Designing an antibody Fv against a putative pterin-4-alpha-carbinolamine dehydratase

The binder covers a mixed surface on its target, a putative pterin-4-alpha-carbinolamine dehydratase from Pseudomonadota. The end of a strand and its neighboring loops offer charged and polar groups, while a helix and the C-terminal tail expose leucine and isoleucine side chains. A short stretch near the N-terminus completes the site.

Target sequence: MPILLDDNALKVLKSEQTSWSFETDGRGMNIELKFDGFPSAIGFIMQVAIIADKMNHHPEWSNVYSTVKIRLTTHDAGGITDLDEALAKKIDKIALQLGAISI

Starting Fv: VH: QVQLVESGPEMRKPGESLKISCKTSGYSFTNSRVAWVRQLPGKGLQWMGIIFPSDSDARYHPSVQGHVTMSTDSSLTTAYLQWSSLKASDTGIYYCARPDPSTRPSHELASWGQGTLVTVSS VL: DIQLTQSPDSLAVSLGERATINCKSSQSLFFNPTKKSWLAWYQHKSGQPPKLLFFWASTRASGVSDRFSGSGSGTDFTLTIDNLQAEDVALYYCQHYQSVPYNFGQGTKLEIK

Modelled complex:
Amino acid sequence: MPILLDDNALKVLKSEQTSWSFETDGRGMNIELKFDGFPSAIGFIMQVAIIADKMNHHPEWSNVYSTVKIRLTTHDAGGITDLDEALAKKIDKIALQLGAISI
Amino acid sequence: QVQLVESGPEMRKPGESLKISCKTSGYSFTNSRVAWVRQLPGKGLQWMGIIFPSDSDARYHPSVQGHVTMSTDSSLTTAYLQWSSLKASDTGIYYCARPDPSTRPSHELASWGQGTLVTVSS
Amino acid sequence: DIQLTQSPDSLAVSLGERATINCKSSQSLFFNPTKKSWLAWYQHKSGQPPKLLFFWASTRASGVSDRFSGSGSGTDFTLTIDNLQAEDVALYYCQHYQSVPYNFGQGTKLEIK
Repeated sequence: MPILLDDNALKVLKSEQTSWSFETDGRGMNIELKFDGFPSAIGFIMQVAIIADKMNHHPEWSNVYSTVKIRLTTHDAGGITDLDEALAKKIDKIALQLGAISI
Repeated sequence: QVQLVESGPEMRKPGESLKISCKTSGYSFTNSRVAWVRQLPGKGLQWMGIIFPSDSDARYHPSVQGHVTMSTDSSLTTAYLQWSSLKASDTGIYYCARPDPSTRPSHELASWGQGTLVTVSS
Repeated sequence: DIQLTQSPDSLAVSLGERATINCKSSQSLFFNPTKKSWLAWYQHKSGQPPKLLFFWASTRASGVSDRFSGSGSGTDFTLTIDNLQAEDVALYYCQHYQSVPYNFGQGTKLEIK
């Protein structure tokens, strides 16, 4: 069962995940990633998809050429949960491994 | 072996245009990135921006946004830095540089061109 | 934007001695997933392009003498040159690469005393 992040947990997440932008209503978090080329962007998407499937927790995302935009939220909880935090940390690692720049 | 060879020194007057080049070899140009770094007289190194040849997407330091244009030609494996109207304050040395993809995660500038001296004076 | 401040602006050190150059970031460069910081060091000698010395603050680039060391994390970083040699006379720069723009520090001029 996903657990909505309390104010302290959210404050810590914001301070540690400076590449992510947090929605003013607290419902979601967003990142824009730029890769060297389309193959790297697709490779990133596939690796994240595998993790998202295992977690049964999926991002809202789009891809245009070598850019990937991602929004994380937990609809049932009405905000950012421990699942969003866990997936964001995995996304950060995979993005790094594939040489992404956060915009 | 990765190499970046820049075009030769340039002399211009204020208001003139200029396009300098950075010819690359020894790696996959299309799926890479190229940064531009300058040194103005009496100043340190300044990161100017980065361009991704795959889609010609460029990101600029705010101090040069709107003043310079970065571009690439993948058939020539060449990156370009261009001014439509030079200022005397553009006088300086301009380097192209790129990260080494083998030093993951690679954003640091491992390979550098020799530099292009641009002189802008009346 | 993240700003880097180096200290000192210049220093003179006797041959064979230790030189210490500091770099302070306006915000933390620590990247929790890897436990490393988004910082590089460069050497810039007159008439040559800059040369990468360290990345991830403390990881030595290929071809860099073991007399050089990089240390620090978060906001405070140090470049140390042991057993100073004449060929070490140069300008030294830190640079972050956490988010664009990837600003350099203002530079530190190292001279032989």

Binder residues are always marked heavy or light, and unmarked residues belong to the target. Numbering runs sequentially along each chain rather than following an antibody scheme. All structures and binding outcomes here are computational predictions, and none has been measured. Each variant is built from, and compared with, the working design, meaning the best one so far.

Variant 1. Heavy Thr30→Lys in CDR-H1 comes with light Asn32→His and light Thr34→Ile in CDR-L1. The old residues only graze Asp36, Glu16 and Leu96, respectively. The result is a predicted gain, and all three swaps enter the working design. Heavy Lys30 stays peripheral, but light His32 now rests against Glu16 and light Ile34 against Leu96. Isoleucine plausibly suits an exposed leucine better than threonine does, though no single swap can take the credit.

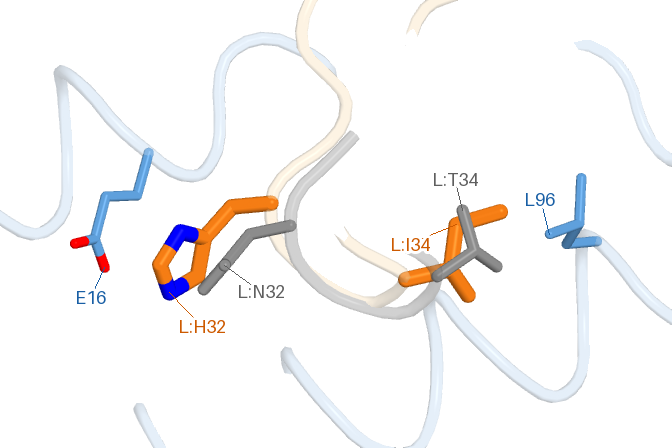
Light Asn32→His and light Thr34→Ile beside Glu16 and Leu96, with old side chains gray, new ones orange and target residues blue. Each close-up shows one of several predicted models, with close polar atoms joined by dashes; the discussion ignores those that don't recur across predictions.

Variant 2. Heavy Asn31→Arg changes a CDR-H1 residue that skims the loop from Asp36 to Pro39, and heavy Phe52→Leu replaces a CDR-H2 ring lying against Lys34, Phe35 and Ile101. A large predicted loss follows. Heavy Arg31 forms a salt bridge with Asp36, and heavy Leu52 leans on that same residue. Meanwhile, the salt bridges from heavy Arg33 to Asp36 and from heavy Asp57 to Lys34 disappear. The new arginine may compete for an acid that already has a partner, and leucine probably fills the ring's space poorly.

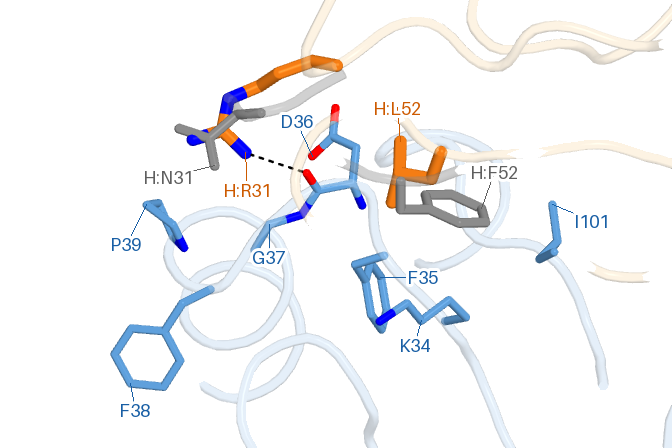
Heavy Phe52→Leu and heavy Asn31→Arg, with Lys34 through Pro39 and Ile101.

Variant 3. Heavy Asn31→Gly removes the side chain skimming the Asp36 loop, while heavy Asp55→Ile replaces a CDR-H2 acid that pairs with Lys34 and hydrogen-bonds to Ser66. The predicted loss is large. Heavy Gly31 has no lasting contact, heavy Ile55 lies against Asp36 and Tyr65, and heavy Arg59 ends up near Lys34. Removing the acid likely costs an attraction and leaves like charges facing each other.

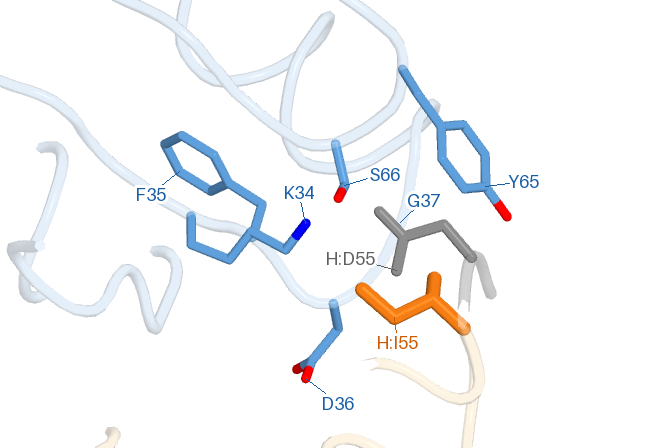
Heavy Asp55→Ile, with Lys34 through Gly37, Tyr65 and Ser66.

Variant 4. Heavy Pro53→Leu alters a CDR-H2 residue with no persistent target contact. Predicted binding is essentially unchanged, and the swap is not kept. The leucine also stays clear of the target, which probably explains the tolerance, although heavy Asn31 and heavy Phe52 now settle against Asp36.

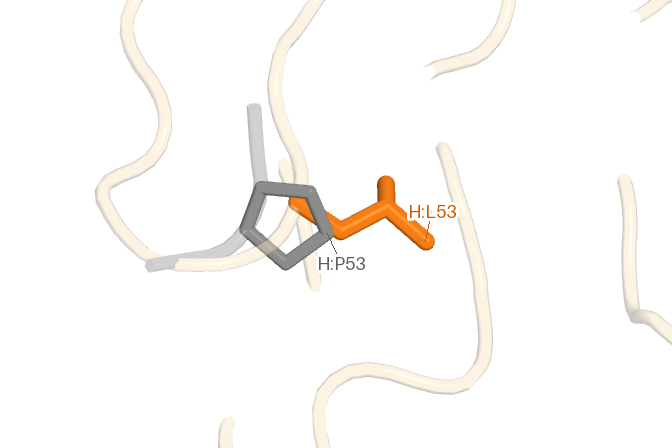
Heavy Pro53→Leu, with no target residue near enough to draw.

Variant 5. Heavy Arg59→Ala shortens a CDR-H2 side chain that lies against Ile103 at the target's C-terminus. This brings a predicted loss. Alanine makes no stable contact, suggesting that the reach of arginine matters: its long hydrocarbon stem can cover a nonpolar neighbor without any salt bridge.

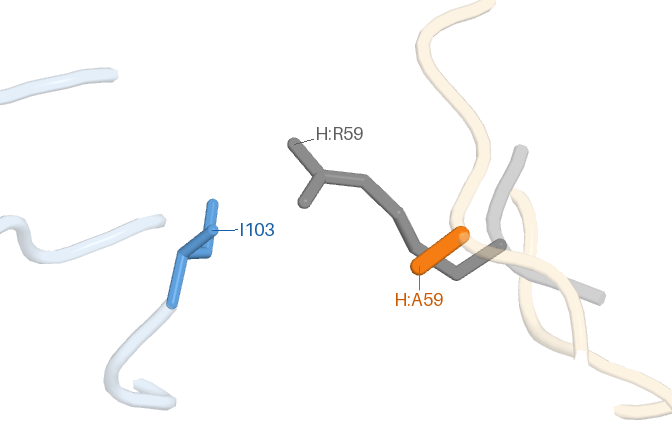
Heavy Arg59→Ala beside Ile103.

Variant 6. Heavy Phe52→Ile and heavy Asp55→Gly replace the ring against Lys34, Phe35 and Ile101 and the acid bonded to Lys34 and Ser66. Together they give a large predicted loss. Heavy Ile52 touches Lys34, Asp36 and Ile101 but misses Phe35, and heavy Gly55 only brushes Tyr65. Heavy Arg59 again approaches Lys34, so poorer packing and charge repulsion may both contribute.

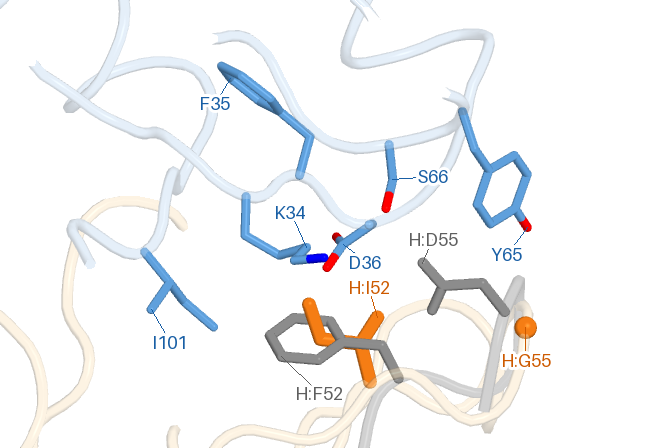
Heavy Phe52→Ile and heavy Asp55→Gly, with Lys34, Phe35, Asp36, Tyr65, Ser66 and Ile101.

Variant 7. Heavy Asp55→Trp replaces the partner of Lys34 and Ser66, and light Pro33→Ser changes a CDR-L1 residue seated on the helix at Asp92 and Lys93. The outcome is a large predicted loss. The binder cannot be placed reliably on the target, so there are no new contacts to explain it.

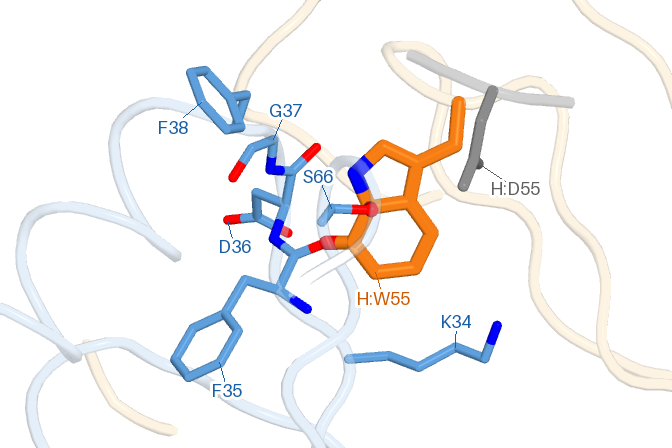
Heavy Asp55→Trp, with Lys34 through Phe38 and Ser66.

Variant 8. CDR-H2 receives heavy Ser54→Tyr, heavy Asp55→Phe and heavy Arg59→Ile. The old serine hydrogen-bonds to the Asp36 backbone, the aspartate holds Lys34 and Ser66, and the arginine covers Ile103. A predicted loss results, and the binder adopts a different pose. Heavy Tyr54 now meets Glu85, Ala86 and Lys89, heavy Phe55 meets Ala86 and Lys90, and heavy Ile59 meets Lys93 and Gln97. The original polar residues probably help specify where this loop docks.

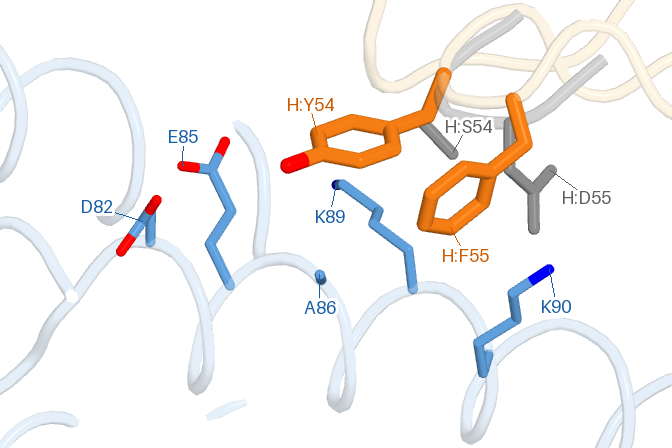
Heavy Ser54→Tyr and heavy Asp55→Phe, with the old binder laid onto the new pose near Asp82, Glu85, Ala86, Lys89 and Lys90.

Variant 9. Heavy His107→Arg changes a CDR-H3 residue that hydrogen-bonds to the Ala100 backbone and touches Ile101, while light Gln98→Lys changes a CDR-L3 residue just within reach of Thr18. The pair yields a predicted gain and is carried forward. Heavy Arg107 keeps those histidine contacts, and light Lys98 hydrogen-bonds to Thr18. That bond, made by a long, flexible donor, is a plausible cause, but neither swap is tested alone.

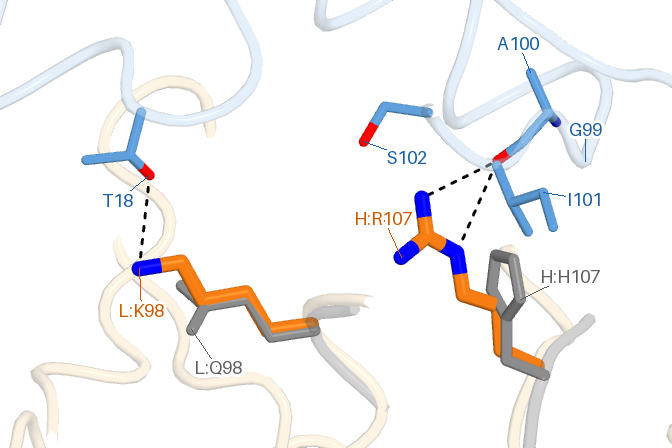
Heavy His107→Arg and light Gln98→Lys, with Thr18 and Gly99 through Ser102.

Variant 10. The swaps are heavy Ser32→Asp, heavy Arg59→Lys and light Phe31→Trp. The CDR-H1 serine grazes Asp36, the arginine covers Ile103, and the CDR-L1 phenylalanine rests on Asp92 and Leu96. The predicted loss is large, yet the contacts are much the same and do not explain it. An acid near Asp36 or a bulkier ring against the helix could be unfavorable, but both ideas are conjecture.

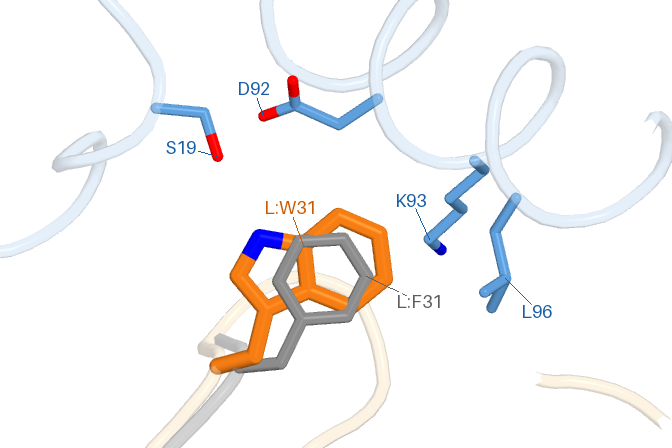
Light Phe31→Trp, with Ser19, Asp92, Lys93 and Leu96.

Variant 11. Heavy Asp55→Ala, made alone, removes the carboxylate that engages Lys34 and Ser66. It produces a predicted loss. Alanine retains only faint contact with those residues. Because it adds no bulk, the cost most likely reflects the missing salt bridge and hydrogen bond.

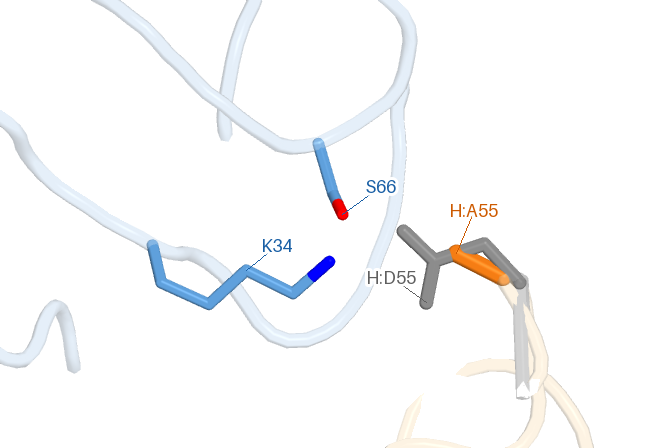
Heavy Asp55→Ala beside Lys34 and Ser66.

Variant 12. Heavy Phe52→Tyr adds a hydroxyl to a ring that, in the current working design, contacts Lys34, Phe35, Asp36 and Ile101. A large predicted loss follows. Tyrosine keeps the other neighbors but loses Ile101. The site may lack room or a bonding partner for the hydroxyl, forcing the ring to shift.

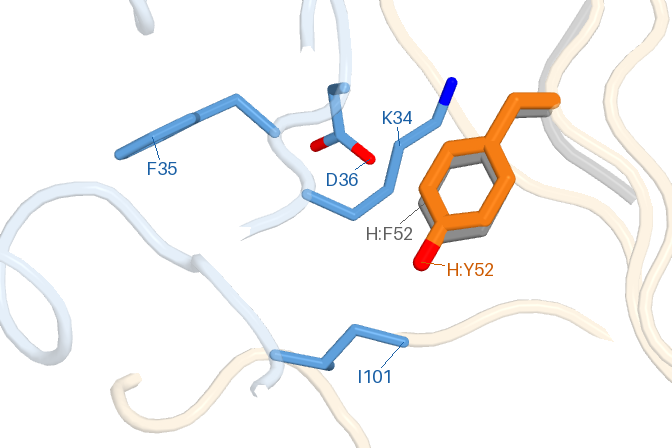
Heavy Phe52→Tyr among Lys34, Phe35, Asp36 and Ile101.

Variant 13. Light Pro33→Trp puts a broad aromatic group where proline sits on Asp92 and Lys93. This variant shows a large predicted loss. Tryptophan instead lies against Lys89 and hydrogen-bonds to its backbone, while light Phe31 loses Asp92. The compact, rigid proline probably holds CDR-L1 in a shape that fits the helix.

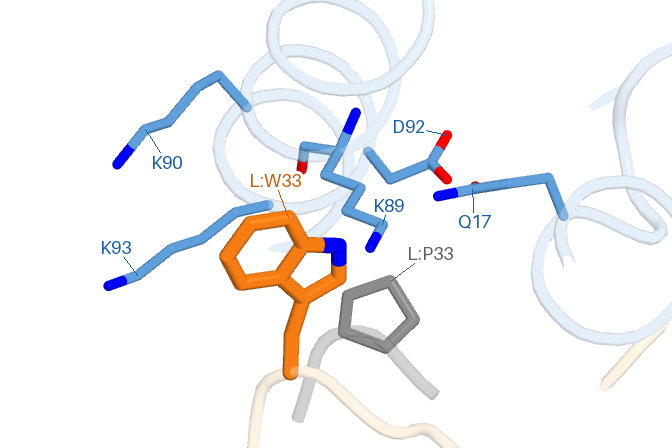
Light Pro33→Trp, with Gln17, Lys89, Lys90, Asp92 and Lys93.

Variant 14. Heavy Asp55→Phe, now on its own, substitutes a nonpolar ring for the partner of Lys34 and Ser66. The predicted loss is large, and no dependable binding pose emerges. With no contacts to read, the milder loss with alanine only suggests that bulk adds a penalty beyond the missing charge.

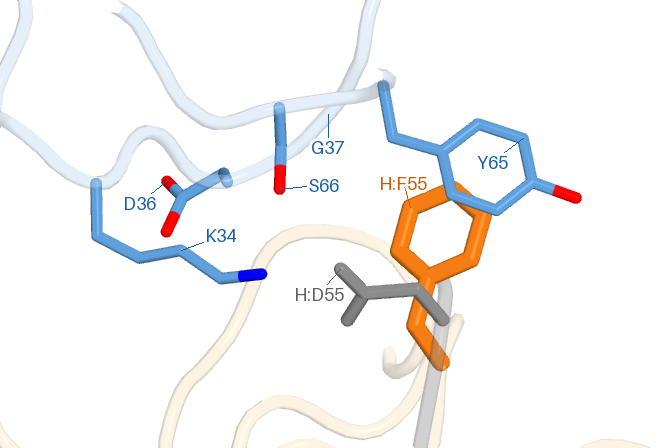
Heavy Asp55→Phe, with Lys34, Asp36, Gly37, Tyr65 and Ser66.

Variant 15. Light Val100→Ile adds a carbon to a CDR-L3 side chain in glancing contact with Ile101. It gives a predicted gain and joins the working design. The contact remains marginal, so it offers no clear explanation, although better filling of nearby nonpolar space is possible.

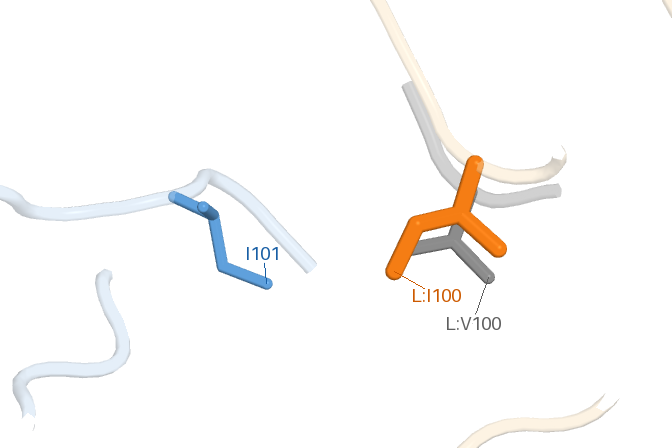
Light Val100→Ile beside Ile101.

Variant 16. Heavy Arg33→Leu, heavy Arg59→Lys and heavy Arg104→Gln each replace an arginine. The first, in CDR-H1, pairs with Asp36 and hydrogen-bonds to the Gly99 backbone. The second covers Ile103, and the third, in CDR-H3, lies along Gln97 and bonds to its backbone. The combination brings a large predicted loss. Heavy Leu33 and heavy Lys59 scarcely reach Asp36 and Ile103, respectively, and heavy Gln104 has no lasting contact. Arginine's reach and hydrogen-bond donors are probably missed, though the cost cannot be assigned to one position.

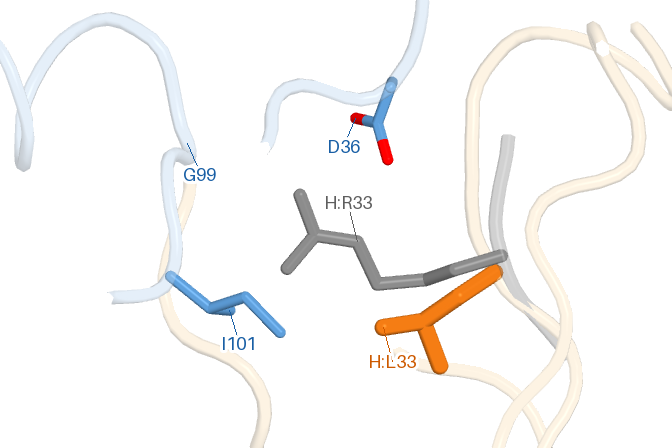
Heavy Arg33→Leu, with Asp36, Gly99 and Ile101.

Variant 17. Heavy Pro53→Leu returns in the updated working design, where the proline still makes no persistent target contact. The prediction is about level, and proline stays. Leucine again finds no partner. Hydrogen bonds from heavy Ser54 to Tyr65 and from heavy Asp55 to Ser66 drop out, suggesting that they contribute little and that heavy Asp55 matters mainly for its salt bridge.

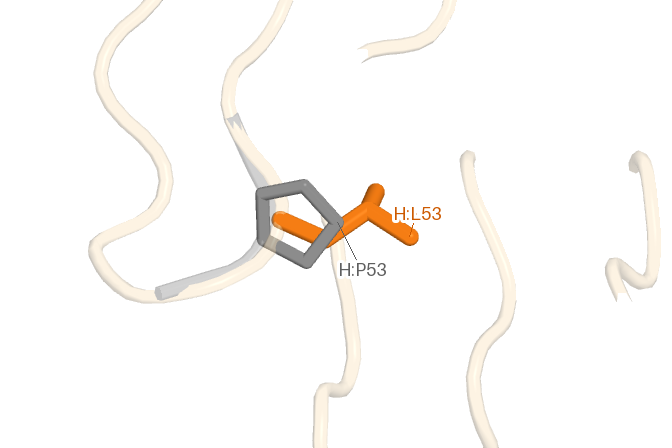
Heavy Pro53→Leu, with no target residue within drawing range.

The best design overall is variant 15, which shows a large predicted gain over the start and has a confidently modelled interface. It carries heavy Thr30→Lys and heavy His107→Arg, together with light Asn32→His, light Thr34→Ile, light Gln98→Lys and light Val100→Ile.

Final Fv: VH: QVQLVESGPEMRKPGESLKISCKTSGYSFKNSRVAWVRQLPGKGLQWMGIIFPSDSDARYHPSVQGHVTMSTDSSLTTAYLQWSSLKASDTGIYYCARPDPSTRPSRELASWGQGTLVTVSS VL: DIQLTQSPDSLAVSLGERATINCKSSQSLFFHPIKKSWLAWYQHKSGQPPKLLFFWASTRASGVSDRFSGSGSGTDFTLTIDNLQAEDVALYYCQHYKSIPYNFGQGTKLEIK

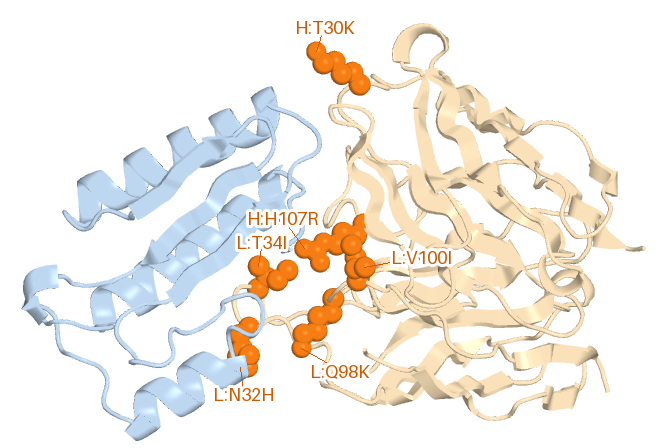
The whole final complex, with the target pale blue, the binder pale orange and side chains that differ from the start shown as orange spheres.

Around the target's strand and adjoining loop, the predictions favor matched charges flanking a nonpolar ring. Heavy Asp55 and heavy Asp57 face Lys34, heavy Arg33 faces Asp36, and heavy Phe52 spans Lys34, Phe35 and Ile101. Along the helix end and tail, they favor long side chains, with heavy Arg59 covering Ile103 and heavy Arg104 and heavy Arg107 bonding to the target backbone. Single swaps support heavy Phe52, heavy Asp55 and heavy Arg59 directly, while the others rest on contacts or combined swaps.

On the helix, the predictions favor compact light Pro33 and a nonpolar cover for Leu96, supplied by light Phe31, light Ile34, light Trp38, light Trp56 and heavy Pro105. Predicted gains come from variants that preserve this core and adjust loosely engaged positions, giving light His32 by Glu16, light Ile34 on Leu96, light Lys98 by Thr18 and light Ile100 near Ile101. The changes to avoid, on these predictions, are removing the acid at heavy 55, replacing heavy Phe52 even with tyrosine, truncating heavy Arg59 and putting a bulky ring at light 33.